Mutations in a nanobody designed against ribosomal protein uS4

The target was small ribosomal subunit protein uS4 from unclassified Candidatus Peregrinibacteria, or possibly one domain of it: MGRYTGPICRLCRREGVQLCNKHKCASVKRNFPPGMHGKDTHGKKSDYNKQLREKQKARRIFGISEKQMQKYYDKATASKEESGAQLVRQMEYRFDNIVFRSGIATTRRQARQFVAHGLLSLNGKRINVPSVQLKEGDTFEVRAKNKSMPLFVGFDKRKFITPKWLSLDAAQLSGKVIGKAEKEDLEPFIVPEMIIEFYSR

The starting binder was a nanobody of 118 residues: EVQLVESGGGLVQPGGSLRLSCAASDYTFSFEQMGWYRQAPGKGREFVAAISSGGITNYADSVKGRFTISRDNSKNTVYLQMNSLRAEDTAVYYCAALDDGGDVYYYWGQGTQVTVSS

Predicted starting complex, target first:
């Protein structure tokens, strides 16, 4: 169930025409996530644009709304821990993200679909809310009636690496939050300090 | 199909330097994010460094000040300059790239061995 969109680049996929051979695809020309408005890169407006882009990237990576991002920002800044790492932890601890990080799903979108369709239990209860945040000690499992679905056949033969703060029993399609997501375990393609700066304006 | 190919690994003495390279094969894709992870024997994969297409960098605390990440967007190539190498830097180093145009998807290289030994 891996992601494959064919041989064309991101711009070609969106526009339906072949443009990839010249390195002129949308990601090169329009290096902004949807909803970015600032194009002025001179001086302090350049810093604002970089911060906005980083915030939009984090939302796109984790598949979260602006309202959810603001909520996670508020929680992170109220914590005594370093705000940047804590912001990313808010998103990392989401049920859909944990299903992805565990390897049960190959993409975060697939993980969200698994949760939303009720394929998993959390602490023995069917939970279909992707945004539920897990804490140390929580367990999750593909529900018994769903373990034989074609999606999960041969799962124990797949090679994947789970982060240190999670454990996975591939044979049971179950996992547990066994520790804190330390800074080195967090999403590497986000610079959270820039997002903190964006919201502190 | 996109493949990432690492090079530049090898054996080096403590205090030495290595420069790793990673290039995307035959595709004209432009990745928004590229980076490096490493995995020592018997340990989990850990983040080392990342760089955006706009040059924004992020480093693991254990490598700050010793490692420098850079990229050449025209070649879809990322580099890791590793200075002041220590025995604990011994690992297989993996190149990674993030395709976030549609679904968020990660690409991984095959890895290159770095061994720091006297």
């Amino acid at each position: 169930m891996g992601r494959y969109t064919g041989p064309i680049c991101r711009l070609c996929r969106r526009e339906g025409v072949q443009l990839c051979n010249k390195h002129k695809c949308a990601s090169v020309k329009r290096n902004f996530p949807p909803g970015m408005h600032g194009k002025d890169t001179h001086g302090k407006k350049s810093d604002y644009n970089k911060q906005l882009r980083e915030k939009q990237k984090a939302r796109r990576i984790f598949g979260i709304s602006e309202k959810q991002m603001q909520k996670y920002y508020d929680k992170a800044t109220a914590s005594k821990e370093e705000s940047g790492a804590q912001l990313v932890r808010q998103m990392e601890y989401r049920f859909d993200n944990i299903v992805f990080r565990s390897g049960i799903a190959t993409t975060r979108r697939q993980a969200r679909q698994f949760v939303a369709h009720g394929l998993l239990s959390l602490n023995g209860k069917r939970i279909n809310v992707p945004s539920v945040q897990l804490k140390e000690g929580d367990t999750f499992e593909v529900r018994a009636k769903n373990k034989s679905m074609p999606l999960f056949v041969g799962f124990d033969k797949r090679k994947f690496i789970t982060p240190k703060w999670l454990s996975l029993d591939a044979a049971q399609l179950s996992g547990k939050v066994i520790g804190k997501a330390e800074k080195e375990d967090l999403e590497p393609f986000i610079v959270p300090e820039m997002i903190i700066e964006f919201y502190s304006r | 199909e996109v493949q990432l190919v690492e090079s530049g690994g090898g054996l080096v003495q403590p205090g030495g330097s290595l420069r790793l390279s990673c290039a995307a094969s035959d595709y004209t894709f432009s990745f928004e994010q590229m980076g490096w992870y490493r995995q020592a024997p018997g340990k989990g994969r850990e983040f080392v460094a990342a760089i955006s297409s706009g040059g924004i960098t992020n480093y693991a605390d254990s490598v700050k000040g010793r490692f420098t990440i850079s990229r050449d967007n025209s070649k879809n190539t990322v580099y890791l300059q590793m200075n002041s190498l220590r025995a604990e830097d011994t690992a297989v180093y993996y190149c990674a790239a993030l395709d976030d145009g549609g679904d968020v998807y990660y690409y991984w290289g095959q890895g290159t061995q770095v061994t720091v030994s006297s």

The site combined helices bearing target Lys57, Arg60, Ile61, Phe100, Arg108 and Arg109 with a loop bearing Glu187, Pro188 and Phe189. The nanobody's third complementarity-determining region (CDR3) reached both parts, while CDR1, CDR2 and the framework also met the loop. Residues are numbered sequentially along each chain, without an antibody numbering scheme. All structures and effects on binding were computed, so they are plausible estimates rather than measurements. Each trial was built on the running best, initially the starting design, and compared with it.

The first trial, Asp100Gln in CDR3, was predicted to be harmless. The aspartate had formed a salt bridge and a backbone hydrogen bond with target Arg60, whereas the glutamine lay against target Lys57 in a shifted pose. The salt bridge therefore seemed replaceable, but with no gain the mutation was not kept.

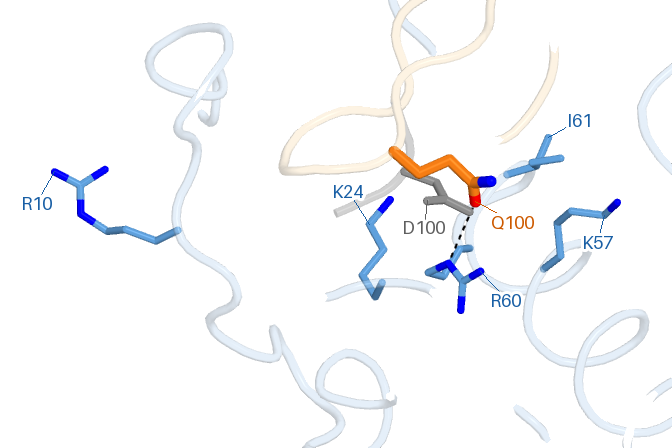
Asp100Gln, with the old side chain in gray, the new one in orange and target residues, including Lys57, Arg60 and Ile61, in blue. Here and below, any dashes link polar atoms that lie close in one sampled model; the description keeps to bonds found in a majority of the models.

Ala97Leu, at the base of CDR3, was predicted to be harmful and was dropped. The alanine had only grazed target Phe189, and with leucine the nanobody could not be placed reliably. There may have been too little room for a larger side chain.

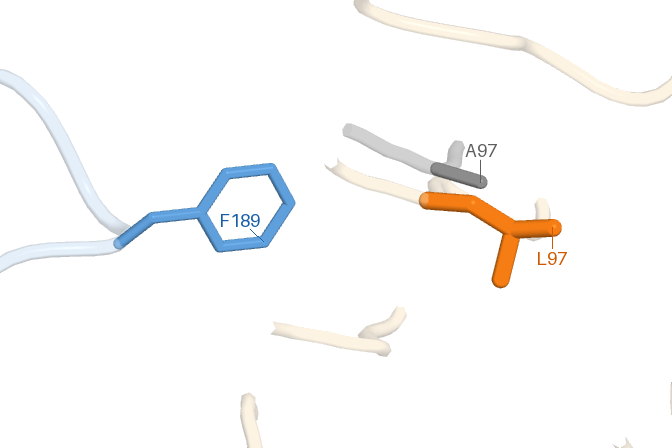
Ala97Leu beside target Phe189.

With Gly101Tyr in CDR3, predicted binding was about the same. The glycine had brushed target Arg13, and after a shift in pose the tyrosine made only glancing contact with target Ala26 and Phe32. The ring apparently found no surface to settle on, and glycine stayed.

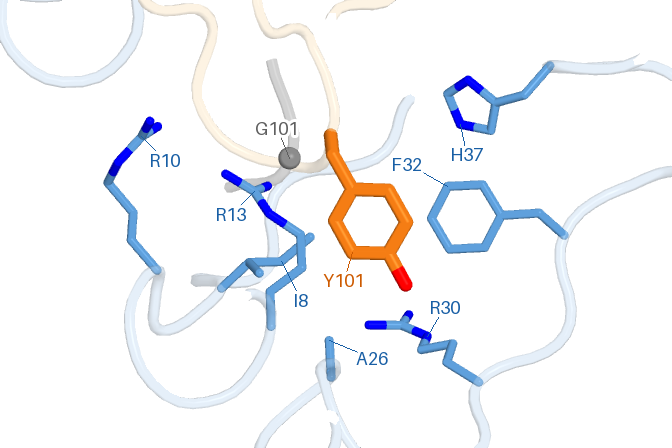
Gly101Tyr with target Arg13, Ala26, Arg30 and Phe32.

Thr28Ser in CDR1 was likewise predicted to be harmless. The pose moved, but neither residue held a steady contact with the target, so the lost methyl group probably mattered little. The running best was unchanged.

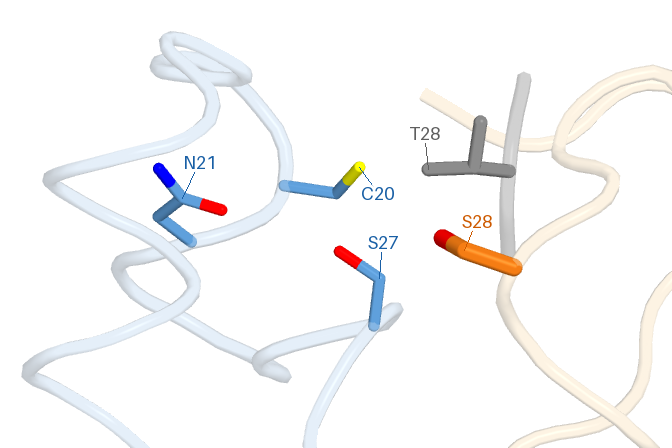
Thr28Ser with target Cys20, Asn21 and Ser27.

The CDR3 variant Leu98Phe was predicted to bind more weakly and was discarded. Leucine had rested against both Ile61 and Phe189 of the target, linking a helix and the loop, while the variant had no dependable pose. Since both side chains are hydrophobic, the size or flat shape of the ring was the likely difficulty.

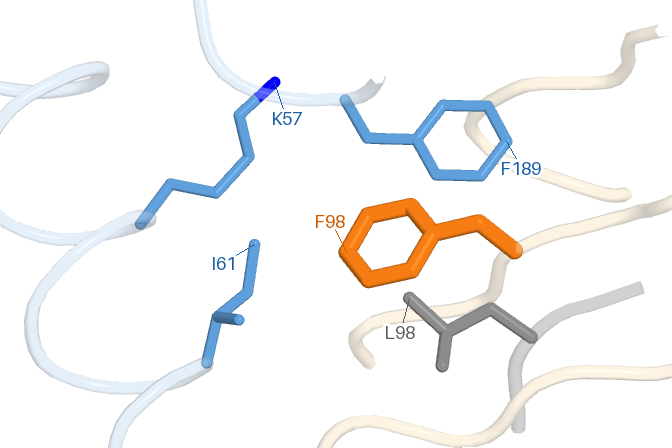
Leu98Phe among target Lys57, Ile61 and Phe189.

Further along CDR3, Tyr106Ile was predicted to be harmful. The tyrosine had packed against target Phe100, Glu187 and Phe189 and formed hydrogen bonds with Arg108 and Glu187. Isoleucine has neither a ring nor a polar group, which may explain why no convincing complex emerged.

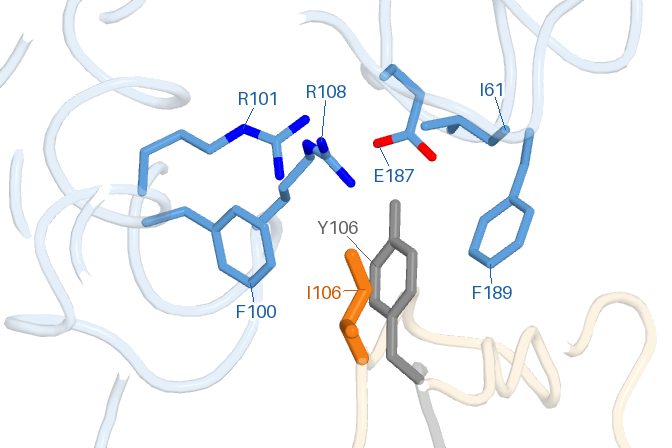
Tyr106Ile with target Phe100, Arg108, Glu187 and Phe189.

Tyr106Leu also weakened predicted binding and left the nanobody's position uncertain. Moving the branch point of an aliphatic side chain apparently did nothing to replace the tyrosine's packing and hydrogen bonds. Neither aliphatic mutation was kept.

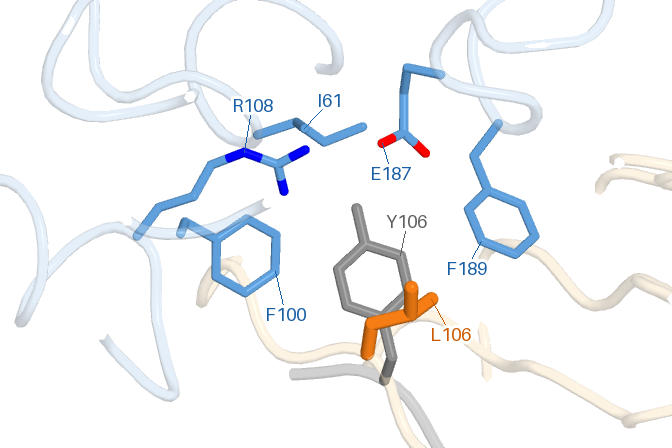
Tyr106Leu with target Ile61, Phe100, Arg108, Glu187 and Phe189.

Gly35Lys, at the end of CDR1, was predicted to be harmful and was set aside. The glycine had lain just within reach of target Phe189, and the lysine variant could not be positioned with confidence. A long, charged side chain probably fitted poorly so close to that ring.

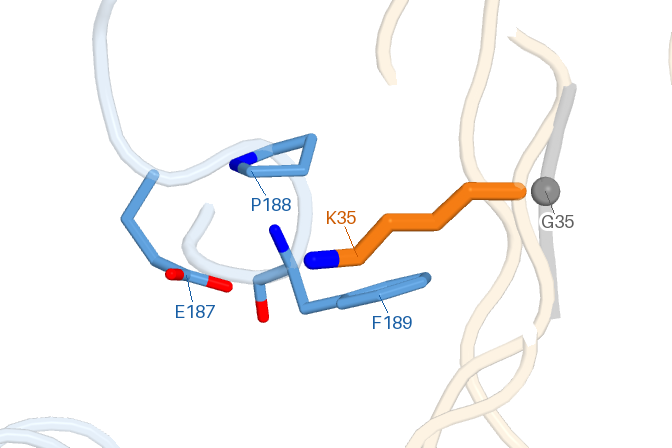
Gly35Lys laid onto the earlier pose, with target Glu187, Pro188 and Phe189.

Asp103Asn in CDR3 was predicted to be harmless. The aspartate had formed a salt bridge with target Arg109. In a shifted pose, the asparagine still touched that arginine, lay against target Val28 and Thr107, and hydrogen-bonded to the threonine. These contacts may have offset the lost charge pair, but the starting design remained the running best.

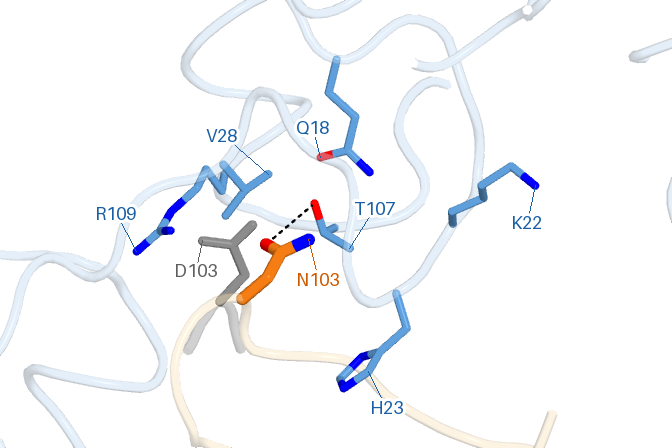
Asp103Asn with target Val28, Thr107 and Arg109, the old binder laid onto the new pose.

The double mutant Ser53Phe/Tyr107Arg, altered in CDR2 and CDR3, was predicted to bind more weakly and was not retained. Neither original residue had a steady target contact, and the variant gave no trustworthy pose. The contacts thus did not explain the loss, and neither mutation could be blamed alone.

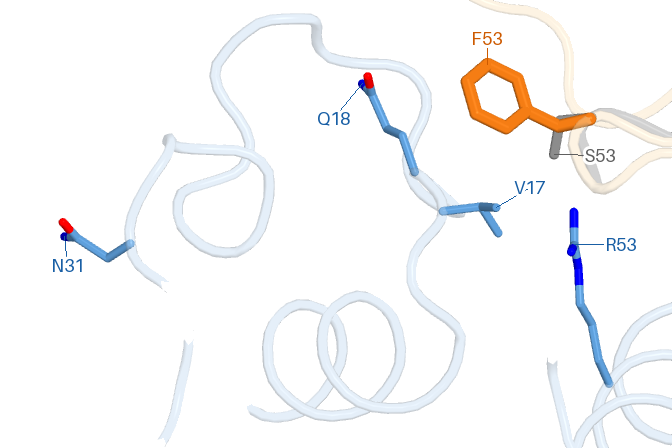
Ser53Phe with target Val17, Gln18, Asn31 and Arg53.

Tyr106Trp was predicted to be harmful, and tyrosine again stayed. No reliable complex was obtained, so an aromatic side chain was not sufficient here. The larger indole may have crowded the space by target Phe100 and Phe189, or failed to reproduce the hydrogen bonds to target Arg108 and Glu187.

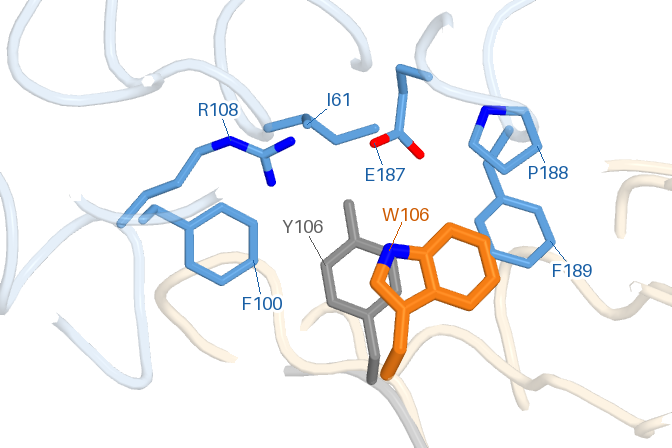
Tyr106Trp laid onto the earlier pose, with target Phe100, Arg108, Glu187 and Phe189.

With Ser52Val in CDR2, the nanobody was predicted to bind far more tightly. The serine had made no lasting contact, whereas the valine packed against target Phe189. The pose shifted, and binder Asp100 gained a contact with target Lys57. A compact hydrophobic side chain probably helped to enclose the phenylalanine, which binder Ala50 and Leu98 already touched. This variant became the running best.

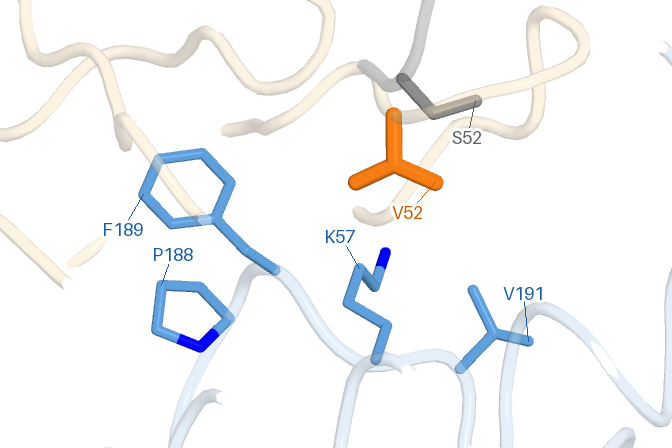
Ser52Val with target Lys57, Pro188, Phe189 and Val191, the old binder laid onto the new pose.

On that background, Ser30Arg in CDR1 was predicted to be harmless. The serine had lacked a steady partner, and in an altered pose the arginine merely skimmed target Gly16, Val17 and Gln18. Its extra reach seemed to add little, and it was not carried forward.

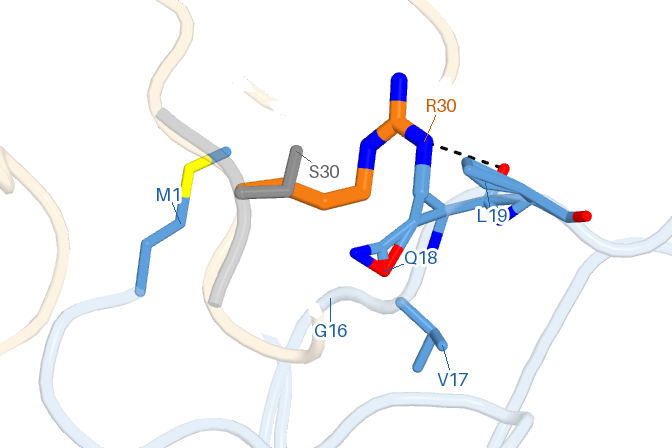
Ser30Arg with target Gly16, Val17 and Gln18, the old binder laid onto the new pose.

The Tyr106Phe variant was predicted to bind far more weakly and was rejected. Only the hydroxyl group had been removed, yet the nanobody no longer took up a well-defined position. This pointed to the hydrogen bonds with target Arg108 and Glu187, an inference that also fitted isoleucine, leucine and tryptophan, all of which lack that hydroxyl.

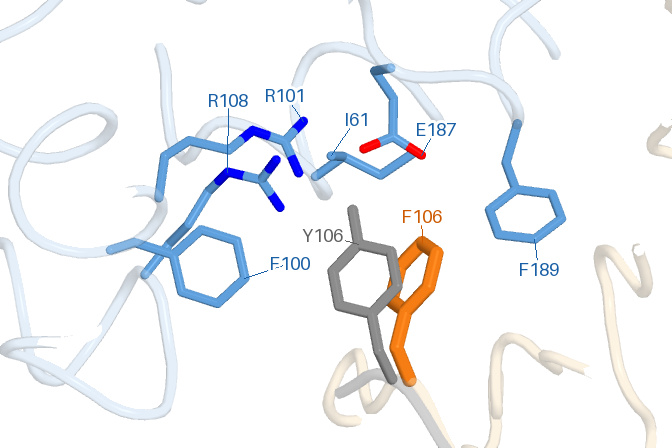
Tyr106Phe laid onto the earlier pose, with target Phe100, Arg108, Glu187 and Phe189.

Asp100Leu was predicted to be helpful and joined Ser52Val in the running best. Leucine gave up the salt bridge to target Arg60 but kept the backbone hydrogen bond to it, along with the packing against target Lys57. As the pose shifted, binder Ser53 gained a hydrogen bond to target Glu54, and binder Tyr37 lost contact with target Pro188. Glutamine had made no difference here in the starting design, so the gain may have come less from removing the charge than from placing a hydrophobic group along the lysine's hydrocarbon stem.

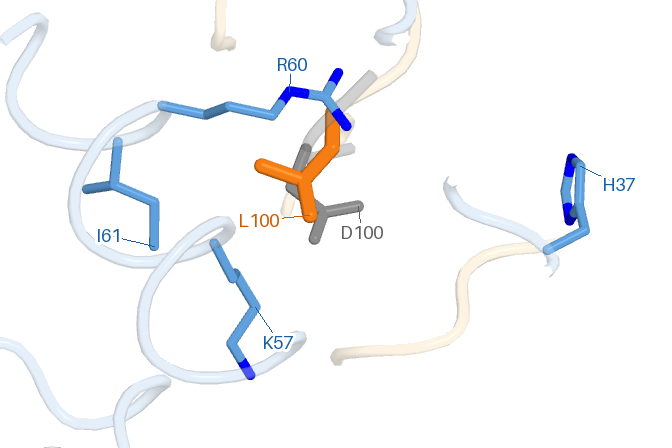
Asp100Leu with target Lys57, Arg60 and Ile61.

Gln33Asp/Gly102Pro, in CDR1 and CDR3, was predicted to be harmless. The aspartate preserved the glutamine's contact with target Phe189 and added a salt bridge to target Lys57. The proline lightly touched target Arg60 and Arg109, where the glycine had grazed target Arg30. In the shifted pose, binder Tyr37 regained target Pro188 and the backbone of binder Gly101 hydrogen-bonded to target Arg60, but binder Ser53 lost its bond to target Glu54. Gains and losses may have cancelled, and the pair was not kept.

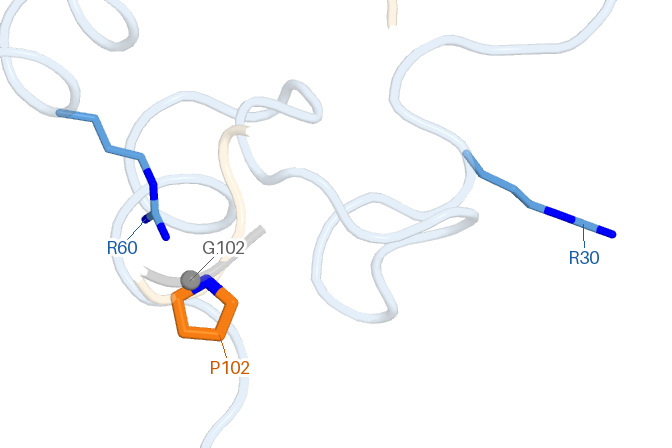
Gly102Pro with target Arg30 and Arg60.

The CDR3 double mutant Asp103Thr/Tyr105Arg was predicted to bind more tightly and became the running best. By this stage Asp103 had lain against target Val28, Thr107 and Arg109, with a hydrogen bond to Thr107, and its replacement kept only the packing against Thr107. Binder Tyr105 had touched target His23 and Thr107, whereas the arginine had no steady partner. The pose shifted, bringing binder Phe31 against target Asn21, binder Asp99 into a hydrogen bond with that asparagine, and binder Leu100 against target Leu19, while binder Ser53 lost its bond to target Glu54. Because the mutated positions themselves lost contacts, the benefit was probably indirect, and it could not be assigned to either mutation alone.

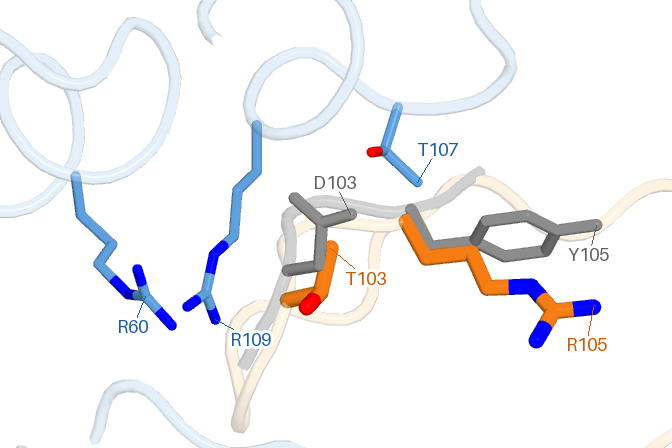
Asp103Thr/Tyr105Arg with target Arg60, Thr107 and Arg109, the old binder laid onto the new pose.

The best design overall carried Ser52Val/Asp100Leu/Asp103Thr/Tyr105Arg. It was predicted to bind far more tightly than the starting nanobody, and its interface was modelled with confidence.

Its sequence was: EVQLVESGGGLVQPGGSLRLSCAASDYTFSFEQMGWYRQAPGKGREFVAAIVSGGITNYADSVKGRFTISRDNSKNTVYLQMNSLRAEDTAVYYCAALDLGGTVRYYWGQGTQVTVSS

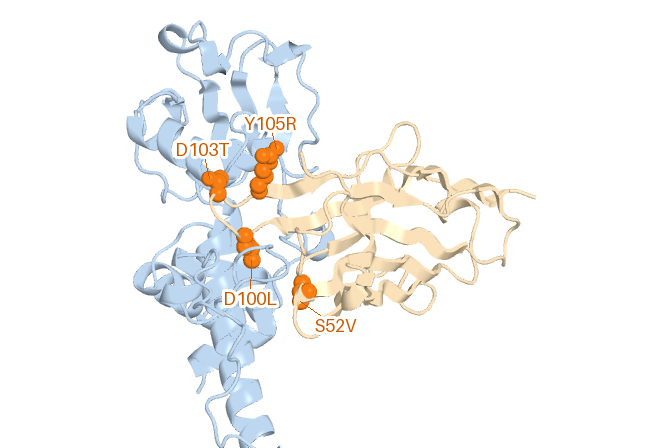
The whole final complex, with the target in pale blue, the binder in pale orange and the side chains that differ from the start as orange spheres.

Taken together, the predictions favored a binder that surrounded target Phe189 with modestly sized hydrophobic side chains: alanine at binder position 50, valine at 52 and leucine at 98, the last also meeting target Ile61. They favored tyrosine at binder position 106 over every alternative tried, probably because its ring packed against target Phe100 and Phe189 while its hydroxyl reached target Arg108 and Glu187. At binder position 100 they preferred leucine, lying against target Leu19, Lys57 and Ile61, to an aspartate paired with target Arg60. Binder Thr103 and Arg105 were favored as a pair, in a pose where the backbones of CDR1 and CDR3 hydrogen-bonded to target Leu19, Asn21 and His23.

The changes to avoid, by the same predictions, were replacing binder Tyr106, combining Ser53Phe with Tyr107Arg, and adding bulk near target Phe189, as with lysine at binder position 35, leucine at 97 or phenylalanine at 98. Although the site was rich in basic residues, the predictions favored well-fitted hydrophobic packing and specific hydrogen bonds over the salt bridges that were varied.